Designing a minibinder against the heme utilization protein HuvX

The surface this binder covers on HuvX, a protein from Gammaproteobacteria, combines strands bearing hydrophobic and charged side chains with loops rich in arginine. The helical, 72-residue binder meets it mainly through its second helix. Every structure and outcome here is computed, and none rests on a binding measurement.

Target sequence: MSEIDTVLPGDAAQTLLKTIADWGDMMTIIQHGGSVFEFKGPFPKGEVGHGFYNLIPAGAGFQGHLDLSKVHEIRFQDTPRGGRESYAFVFCNQQDDVIFKVFLGRDREGQLFANQVEAFKKIKNAGIEFLGNTGADA

Starting binder: SNIIKEMRDYFKELVKAGPEKPPEQIFFEVLEFFAEFHGGDYDGLSEEDKRAYRELMREMRRHAREWRRRHQ

Predicted starting complex, target first:
């Protein structure tokens, strides 16, 4: 018997995004209208304002405004792709569409950062209680 | 160093998978593979690999046309 669907509820999105902003290099991928947008580098810091979670890059990276109320759940993708390990947070809306994905980062040799993989697995296993215990709510 | 070969092998894997995937999904998954495993860096590819990349894109477009013919 496998674990039942291990997902984060959408209201964990802000805490998760604040958490991963400290993880270093990652890969954010957005598919929209047949186009694919790819942002290599640290996930930006963010601040809430005017009904959005606003991505505020520190002079580099990408900027954006996220309506986190549209995030219904966050899935953990950890099934290998093409025989290679692959890990991503998958942000989904209420219609079960993917809004965007954040893949764990890789070094110049293509190797995953072990500390990011460990943290990903801890979040998957502990859920929202782990995020709450990180001190993200100061 | 062999990212285009890996992408082509992944494309072939996606084509063989059941149930049959629409071409738009296959294109996205191959591009996502390139982004995840190689950073999506087309400009950093050698000229030989850029040619191989363009050949793979043509191969995928041929597949898409054949798929659409079968599903008219």

Each round makes substitutions in the template, the best design so far, and is compared with it. Target residues are marked as HuvX's or the target's; all others are the binder's.

Round 1. What comes of Glu6Tyr, Leu31Ala and Ala35Gly? Glu6, in helix 1, forms a salt bridge with HuvX Arg84. In helix 2, Leu31 grazes HuvX Val36 and Glu38, and Ala35 rests against that glutamate.

Result: Predicted binding is about the same, so the template stays. Tyr6 lies against HuvX Arg84 while Asp9 takes over the salt bridge, perhaps compensating. Ala31 and Gly35 only skim the target.

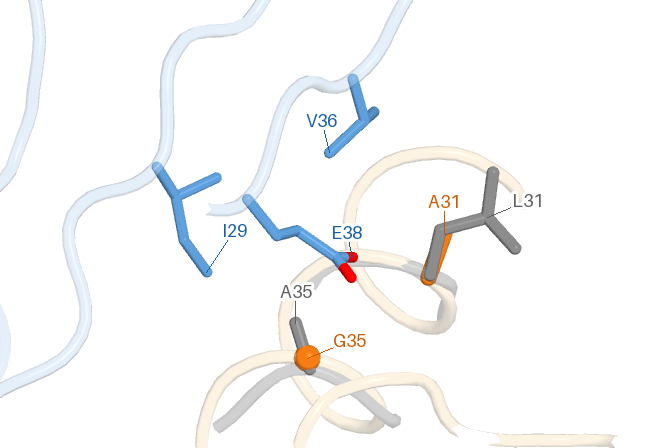
Ala35Gly and Leu31Ala near HuvX Ile29, Val36 and Glu38, with old side chains gray, new ones orange and target residues blue. Only one of the repeated predictions is pictured each time, with dashes for its possible hydrogen bonds; the description keeps to bonds found in a majority of the models.

Round 2. How do Phe28Ile and Glu36Phe fare in helix 2? Phe28 touches HuvX Gln31 and Val36. Glu36 pairs with the target's Arg81 and Arg106, hydrogen-bonds to its Ser86 and contacts its Phe103.

Result: This is a far poorer predicted binder, with no reliable placement on the target. Losing an acid between arginines is a plausible cause, though Ile28 may contribute.

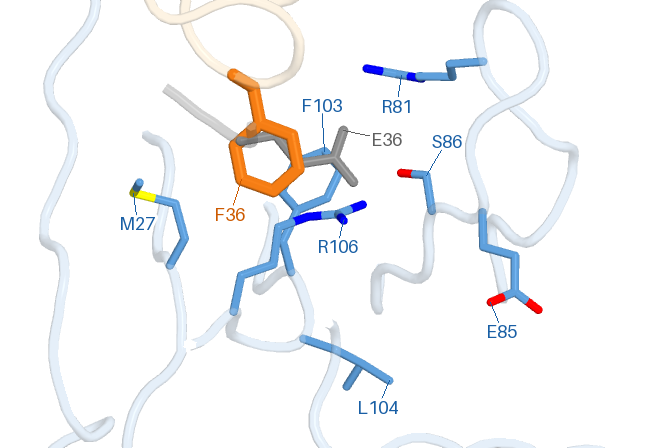
Glu36Phe with HuvX Arg81, Ser86, Phe103 and Arg106.

Round 3. What about Glu6Asp with Phe28Asn? These replace the acid paired with HuvX Arg84 and the ring lying on HuvX Gln31 and Val36.

Result: The pair gives a better predicted binder and becomes the template. Asp6 keeps the salt bridge, and Asn28 still touches HuvX Val36, now joined by Leu31. Glu29 gains a hydrogen bond to HuvX Gln31 and a salt bridge to HuvX Arg81. Removing the ring may let it reach them, but this round cannot separate the substitutions.

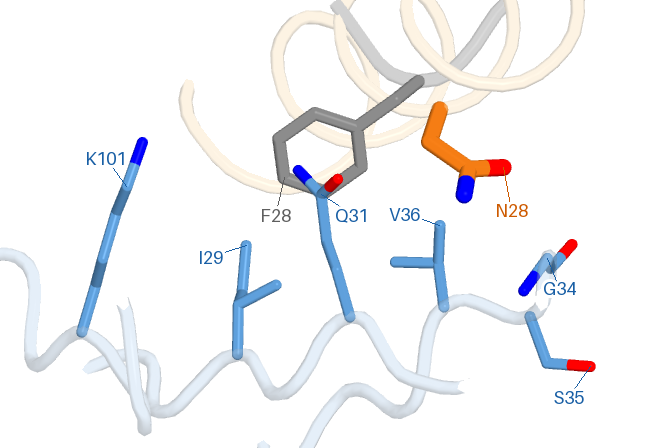
Phe28Asn beside HuvX Gln31, Gly34 and Val36.

Round 4. What follows from Asn28Ile and Gly39Ala? Asn28 contacts HuvX Val36, while Gly39, in the loop after helix 2, brushes HuvX Met27, Glu38 and Lys40.

Result: The variant is a much poorer predicted binder. Ile28 touches HuvX Gln31, Gly34 and Val36, and Ala39 meets HuvX Lys40, but Glu29 and Leu31 lose their recent gains. Either substitution could be shifting the helix.

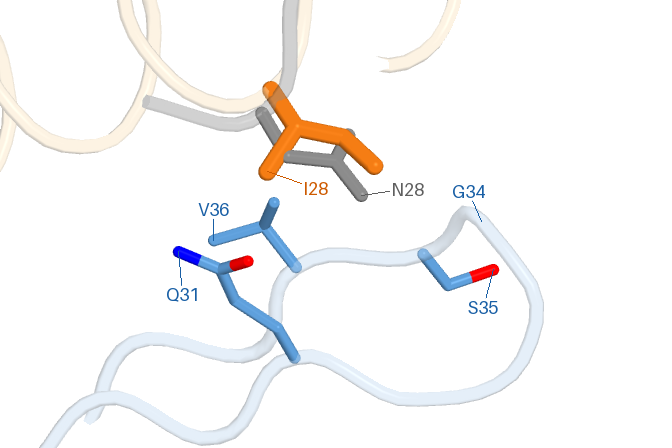
Asn28Ile beside HuvX Gln31, Gly34 and Val36.

Round 5. What does Glu36Asp do? Glu36 bonds with HuvX Arg81, Ser86 and the backbone of Arg106, and leans on HuvX Phe103.

Result: It makes no real difference to predicted binding and is not kept. Asp36 retains those partners and adds a salt bridge to HuvX Arg106, suggesting that either acid fits.

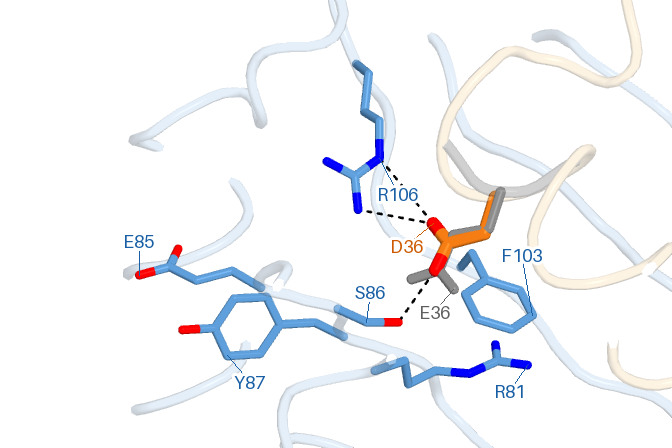
Glu36Asp among HuvX Arg81, Ser86, Phe103 and Arg106.

Round 6. How does Phe37Gln compare? Phe37, in helix 2, lies against HuvX Arg81, Arg84 and Arg106.

Result: A better predicted binder emerges and takes over as template. Gln37 still touches HuvX Arg84 and hydrogen-bonds to the target's Arg106 and Glu85 backbone. Tyr10 and Phe33 gain contact with HuvX Gly82. An amide probably suits this polar spot because it makes bonds that a phenyl ring cannot.

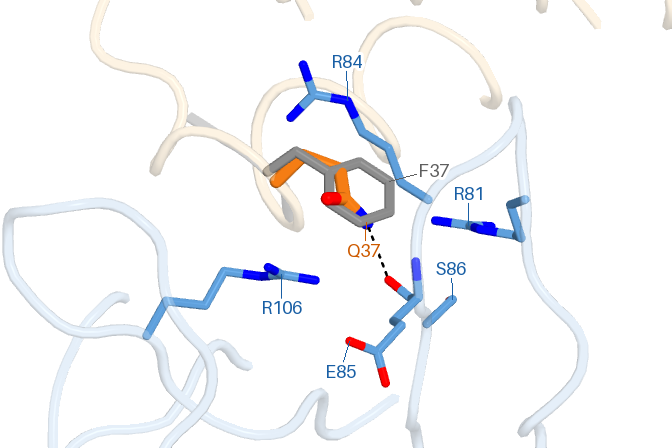
Phe37Gln with HuvX Arg81, Arg84, Glu85 and Arg106.

Round 7. What happens with Phe33Tyr and Gly40Thr? Phe33, in helix 2, nestles against HuvX Arg81, Gly82 and Arg84; the loop residue Gly40 skims HuvX Glu38.

Result: Together they make a poorer predicted binder. Tyr33 hydrogen-bonds to the backbone of HuvX Gly82 but leaves HuvX Arg84, as does Ser1's hydrogen bond. Thr40 grazes HuvX Arg108. The cost could lie in the hydroxyl or in losing a flexible glycine.

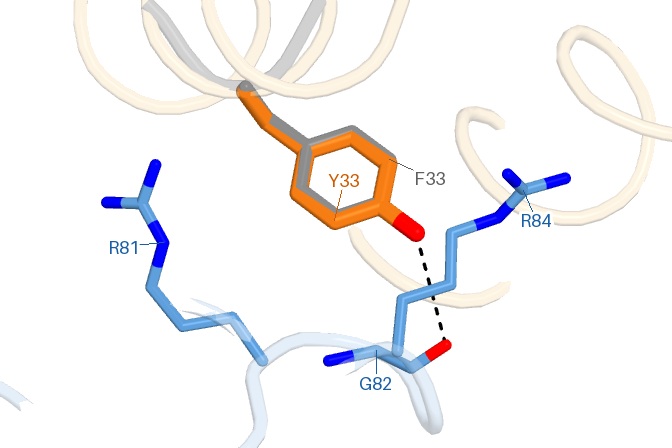
Phe33Tyr near HuvX Arg81, Gly82 and Arg84.

Round 8. And Gly39Tyr? This loop glycine makes only glancing contact with HuvX Met27 and Lys40.

Result: The design is a poorer predicted binder, although Tyr39 lies against HuvX Met27, Lys40 and Arg106 and bonds to that arginine's backbone. The contacts do not explain the drop; the loop may need glycine's backbone freedom, which would also fit round 4.

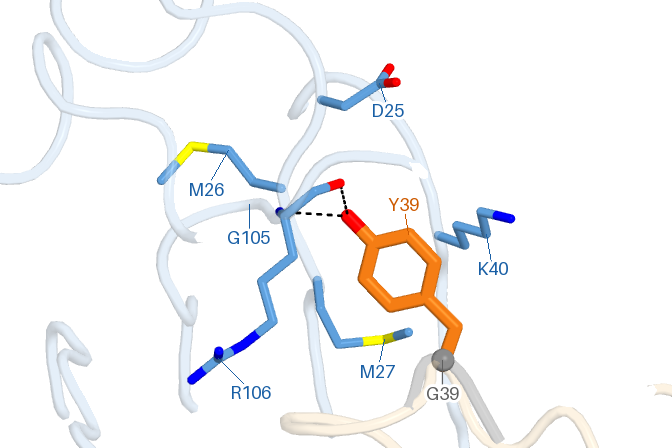
Gly39Tyr near HuvX Met27, Lys40 and Arg106.

Round 9. What is the effect of Glu55Asn? Glu55, in helix 3, has no lasting contact with the target.

Result: Predicted binding is essentially level, and the template stands. Asn55 is likewise out of contact, which probably explains why.

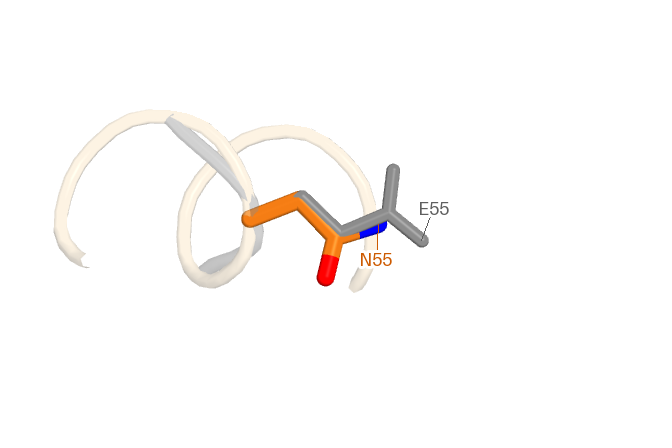
Glu55Asn, with no target residue close enough to draw.

Round 10. Where do Asp6Asn, Glu32Tyr and Glu36Leu lead? Asp6 pairs with HuvX Arg84, and Glu36 with HuvX Arg81 and Ser86. Glu32, in helix 2, bonds with the target's Gln31, Arg81 and Lys101 while resting on its Ile29 and Phe103.

Result: They yield a far poorer predicted binder whose position cannot be modelled with confidence. Stripping acids from a positive surface is the likely reason, though no single substitution can be blamed.

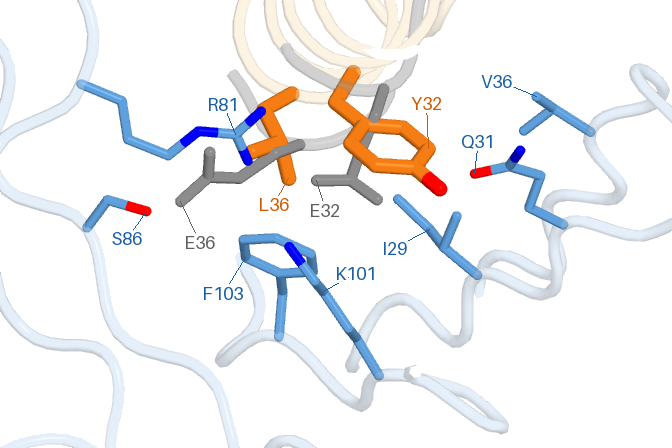
Glu32Tyr and Glu36Leu with HuvX Arg81, Ser86, Lys101 and Phe103.

Round 11. What does Asn28Phe, a return to the starting residue, bring? In this template Asn28 touches HuvX Val36 and hydrogen-bonds to the backbone of HuvX Gly34.

Result: The reversion is a poorer predicted binder. Phe28 covers HuvX Gln31 and Val36, but the backbone bond goes, as do Glu29's bonds. Isoleucine here also came without those Glu29 bonds, suggesting that hydrophobic bulk obstructs a polar network.

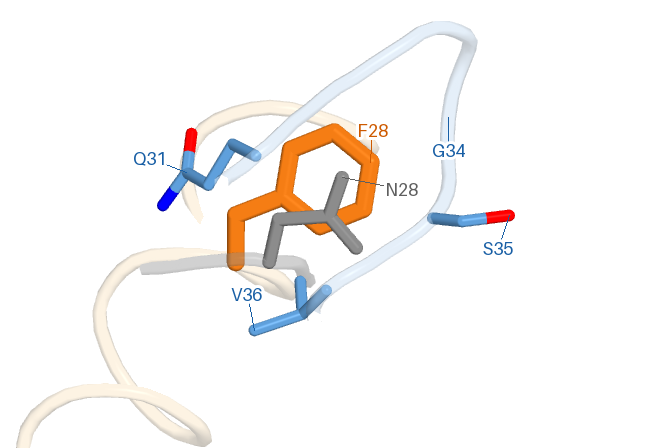
Asn28Phe beside HuvX Gln31, Gly34 and Val36.

Round 12. How do Glu13Tyr, Phe33Leu and Glu36Gln turn out? Glu13, in helix 1, brushes HuvX Gly82. Phe33 lies along the target's Arg81 loop, and Glu36 bonds with its Arg81, Ser86 and Arg106 backbone.

Result: This too is a much poorer predicted binder, lacking a dependable pose. Glutamine keeps glutamate's shape without its charge, which may matter, but so may the other substitutions.

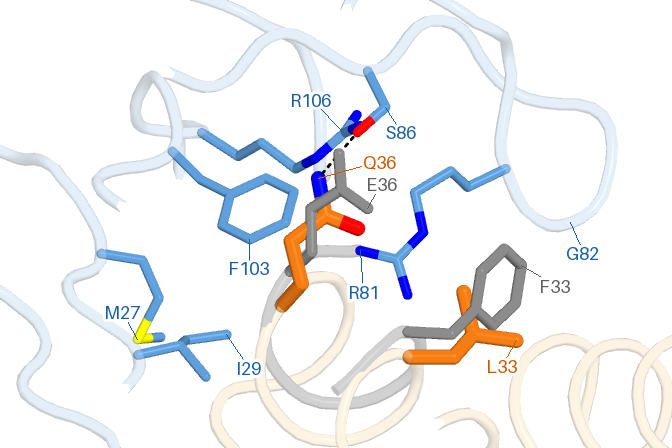
Glu36Gln and Phe33Leu near HuvX Arg81, Gly82, Ser86 and Arg106.

Round 13. What comes of Gln25Lys, Phe27Arg and Glu36Asp, all in helix 2? Gln25 and Phe27 have no persistent target contact, while Glu36 holds its salt bridge to HuvX Arg81.

Result: The combination is a better predicted binder and is the new template. Arg27 hydrogen-bonds to the backbone of HuvX Gly34, Asp36 pairs with HuvX Arg106 instead of Arg81, and Lys25 stays out of contact. Glu36Asp alone was neutral in an earlier template, so Arg27 is a plausible contributor, but it is never tested alone.

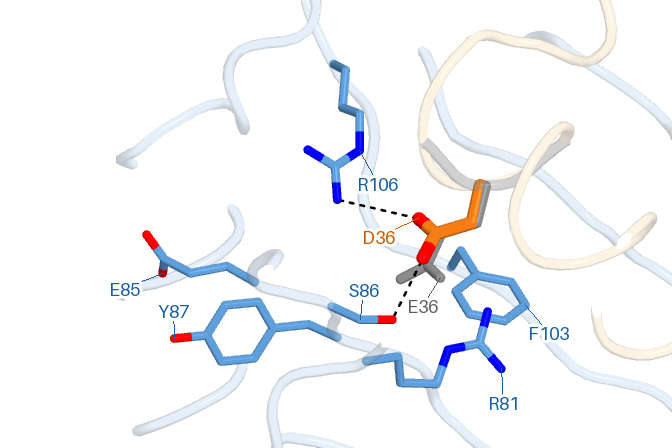
Glu36Asp amid HuvX Arg81, Ser86, Phe103 and Arg106.

Round 14. What about Phe33Leu, Ala35Lys and Asp36Asn? Phe33 contacts HuvX Arg81, Gly82 and Arg84, Ala35 sits against HuvX Met27 and Glu38, and Asp36 bonds with HuvX Ser86 and Arg106.

Result: Out comes a far poorer predicted binder, with no trustworthy docking position. The lost acid, the lost ring and a long lysine in alanine's place could each be responsible.

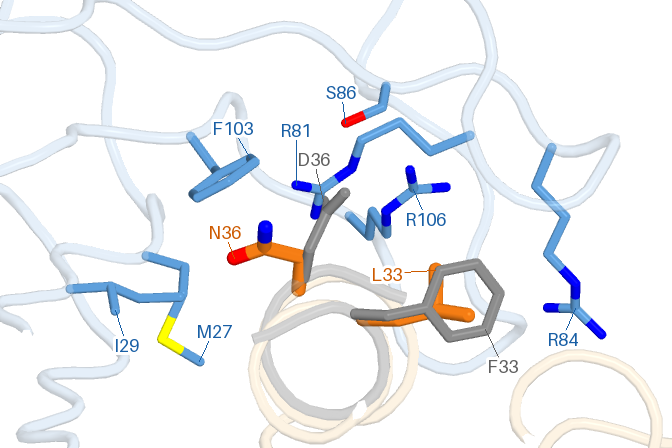
Asp36Asn and Phe33Leu, laid onto the earlier design's pose, near HuvX Arg81, Arg84, Ser86 and Arg106.

Round 15. How does Glu29Lys perform? Glu29, in helix 2, hydrogen-bonds to HuvX Gln31 and pairs with HuvX Arg81.

Result: Reversing the charge makes a poorer predicted binder. Lys29 finds no stable partner, and Gln37 loses its bond to HuvX Arg106. The nearby HuvX Arg81 probably repels the lysine.

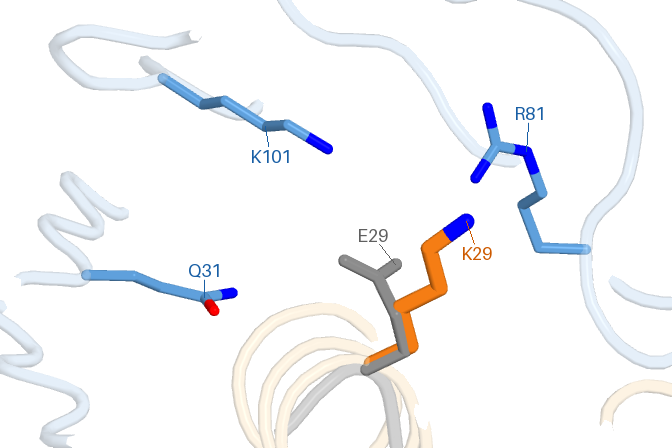
Glu29Lys near HuvX Gln31, Arg81 and Lys101.

Round 16. What does Glu32Ala do? Glu32 lies over HuvX Ile29 and Phe103 and bonds with HuvX Gln31, Arg81 and Lys101.

Result: The alanine version is a poorer predicted binder. Ala32 touches only HuvX Ile29, so glutamate's reach and charge probably both count.

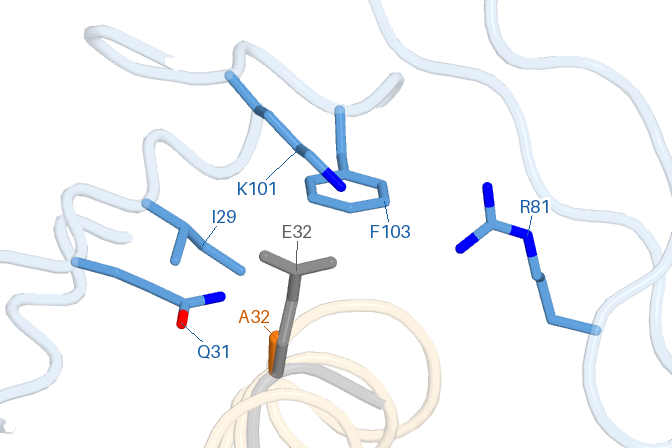
Glu32Ala with HuvX Ile29, Gln31, Arg81, Lys101 and Phe103.

Round 17. And Asn2Thr? Asn2, in the loop before helix 1, just brushes HuvX Arg84.

Result: Predicted binding hardly moves, and the template is retained. Thr2 is equally peripheral, and Ser1 loses its backbone bond to HuvX Arg84 at no evident cost.

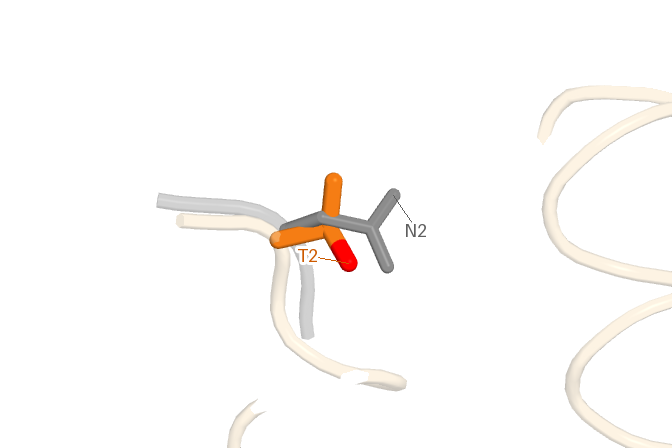
Asn2Thr, with no target residue near enough to show.

The best design overall comes from round 13 and carries Glu6Asp, Gln25Lys, Phe27Arg, Phe28Asn, Glu36Asp and Phe37Gln. It is a far better predicted binder than the start, with a confidently modelled interface.

Final binder: SNIIKDMRDYFKELVKAGPEKPPEKIRNEVLEFFADQHGGDYDGLSEEDKRAYRELMREMRRHAREWRRRHQ

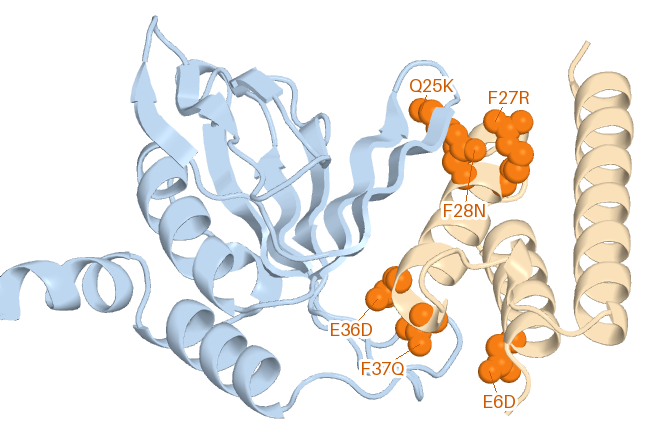
The final complex, with HuvX pale blue, the binder pale orange and side chains that differ from the start as orange spheres.

What does HuvX want from a binder? The predictions favor acids along helix 2: Glu29 facing the target's Gln31 and Arg81, Glu32 reaching its Arg81 and Lys101, and aspartate or glutamate at position 36 beside its Ser86 and Arg106. Around these, they favor amides over phenylalanine, with Asn28 at the backbone of HuvX Gly34 and Gln37 by HuvX Glu85 and Arg106. The best design also places Arg27 at HuvX Gly34, Asp6 at HuvX Arg84, Tyr10 and Phe33 along the target's Arg81 loop, and Leu31 and Ala35 on its strands, though their individual worth is untested.

The predictions argue against positive charge at position 29, trimming Glu32, hydrophobic bulk at 28 and replacing Gly39. Every variant without an acid at 36 is a far poorer predicted binder, although each has other substitutions too. On this surface, matched charges and hydrogen bonds appear to count for more than added contact area.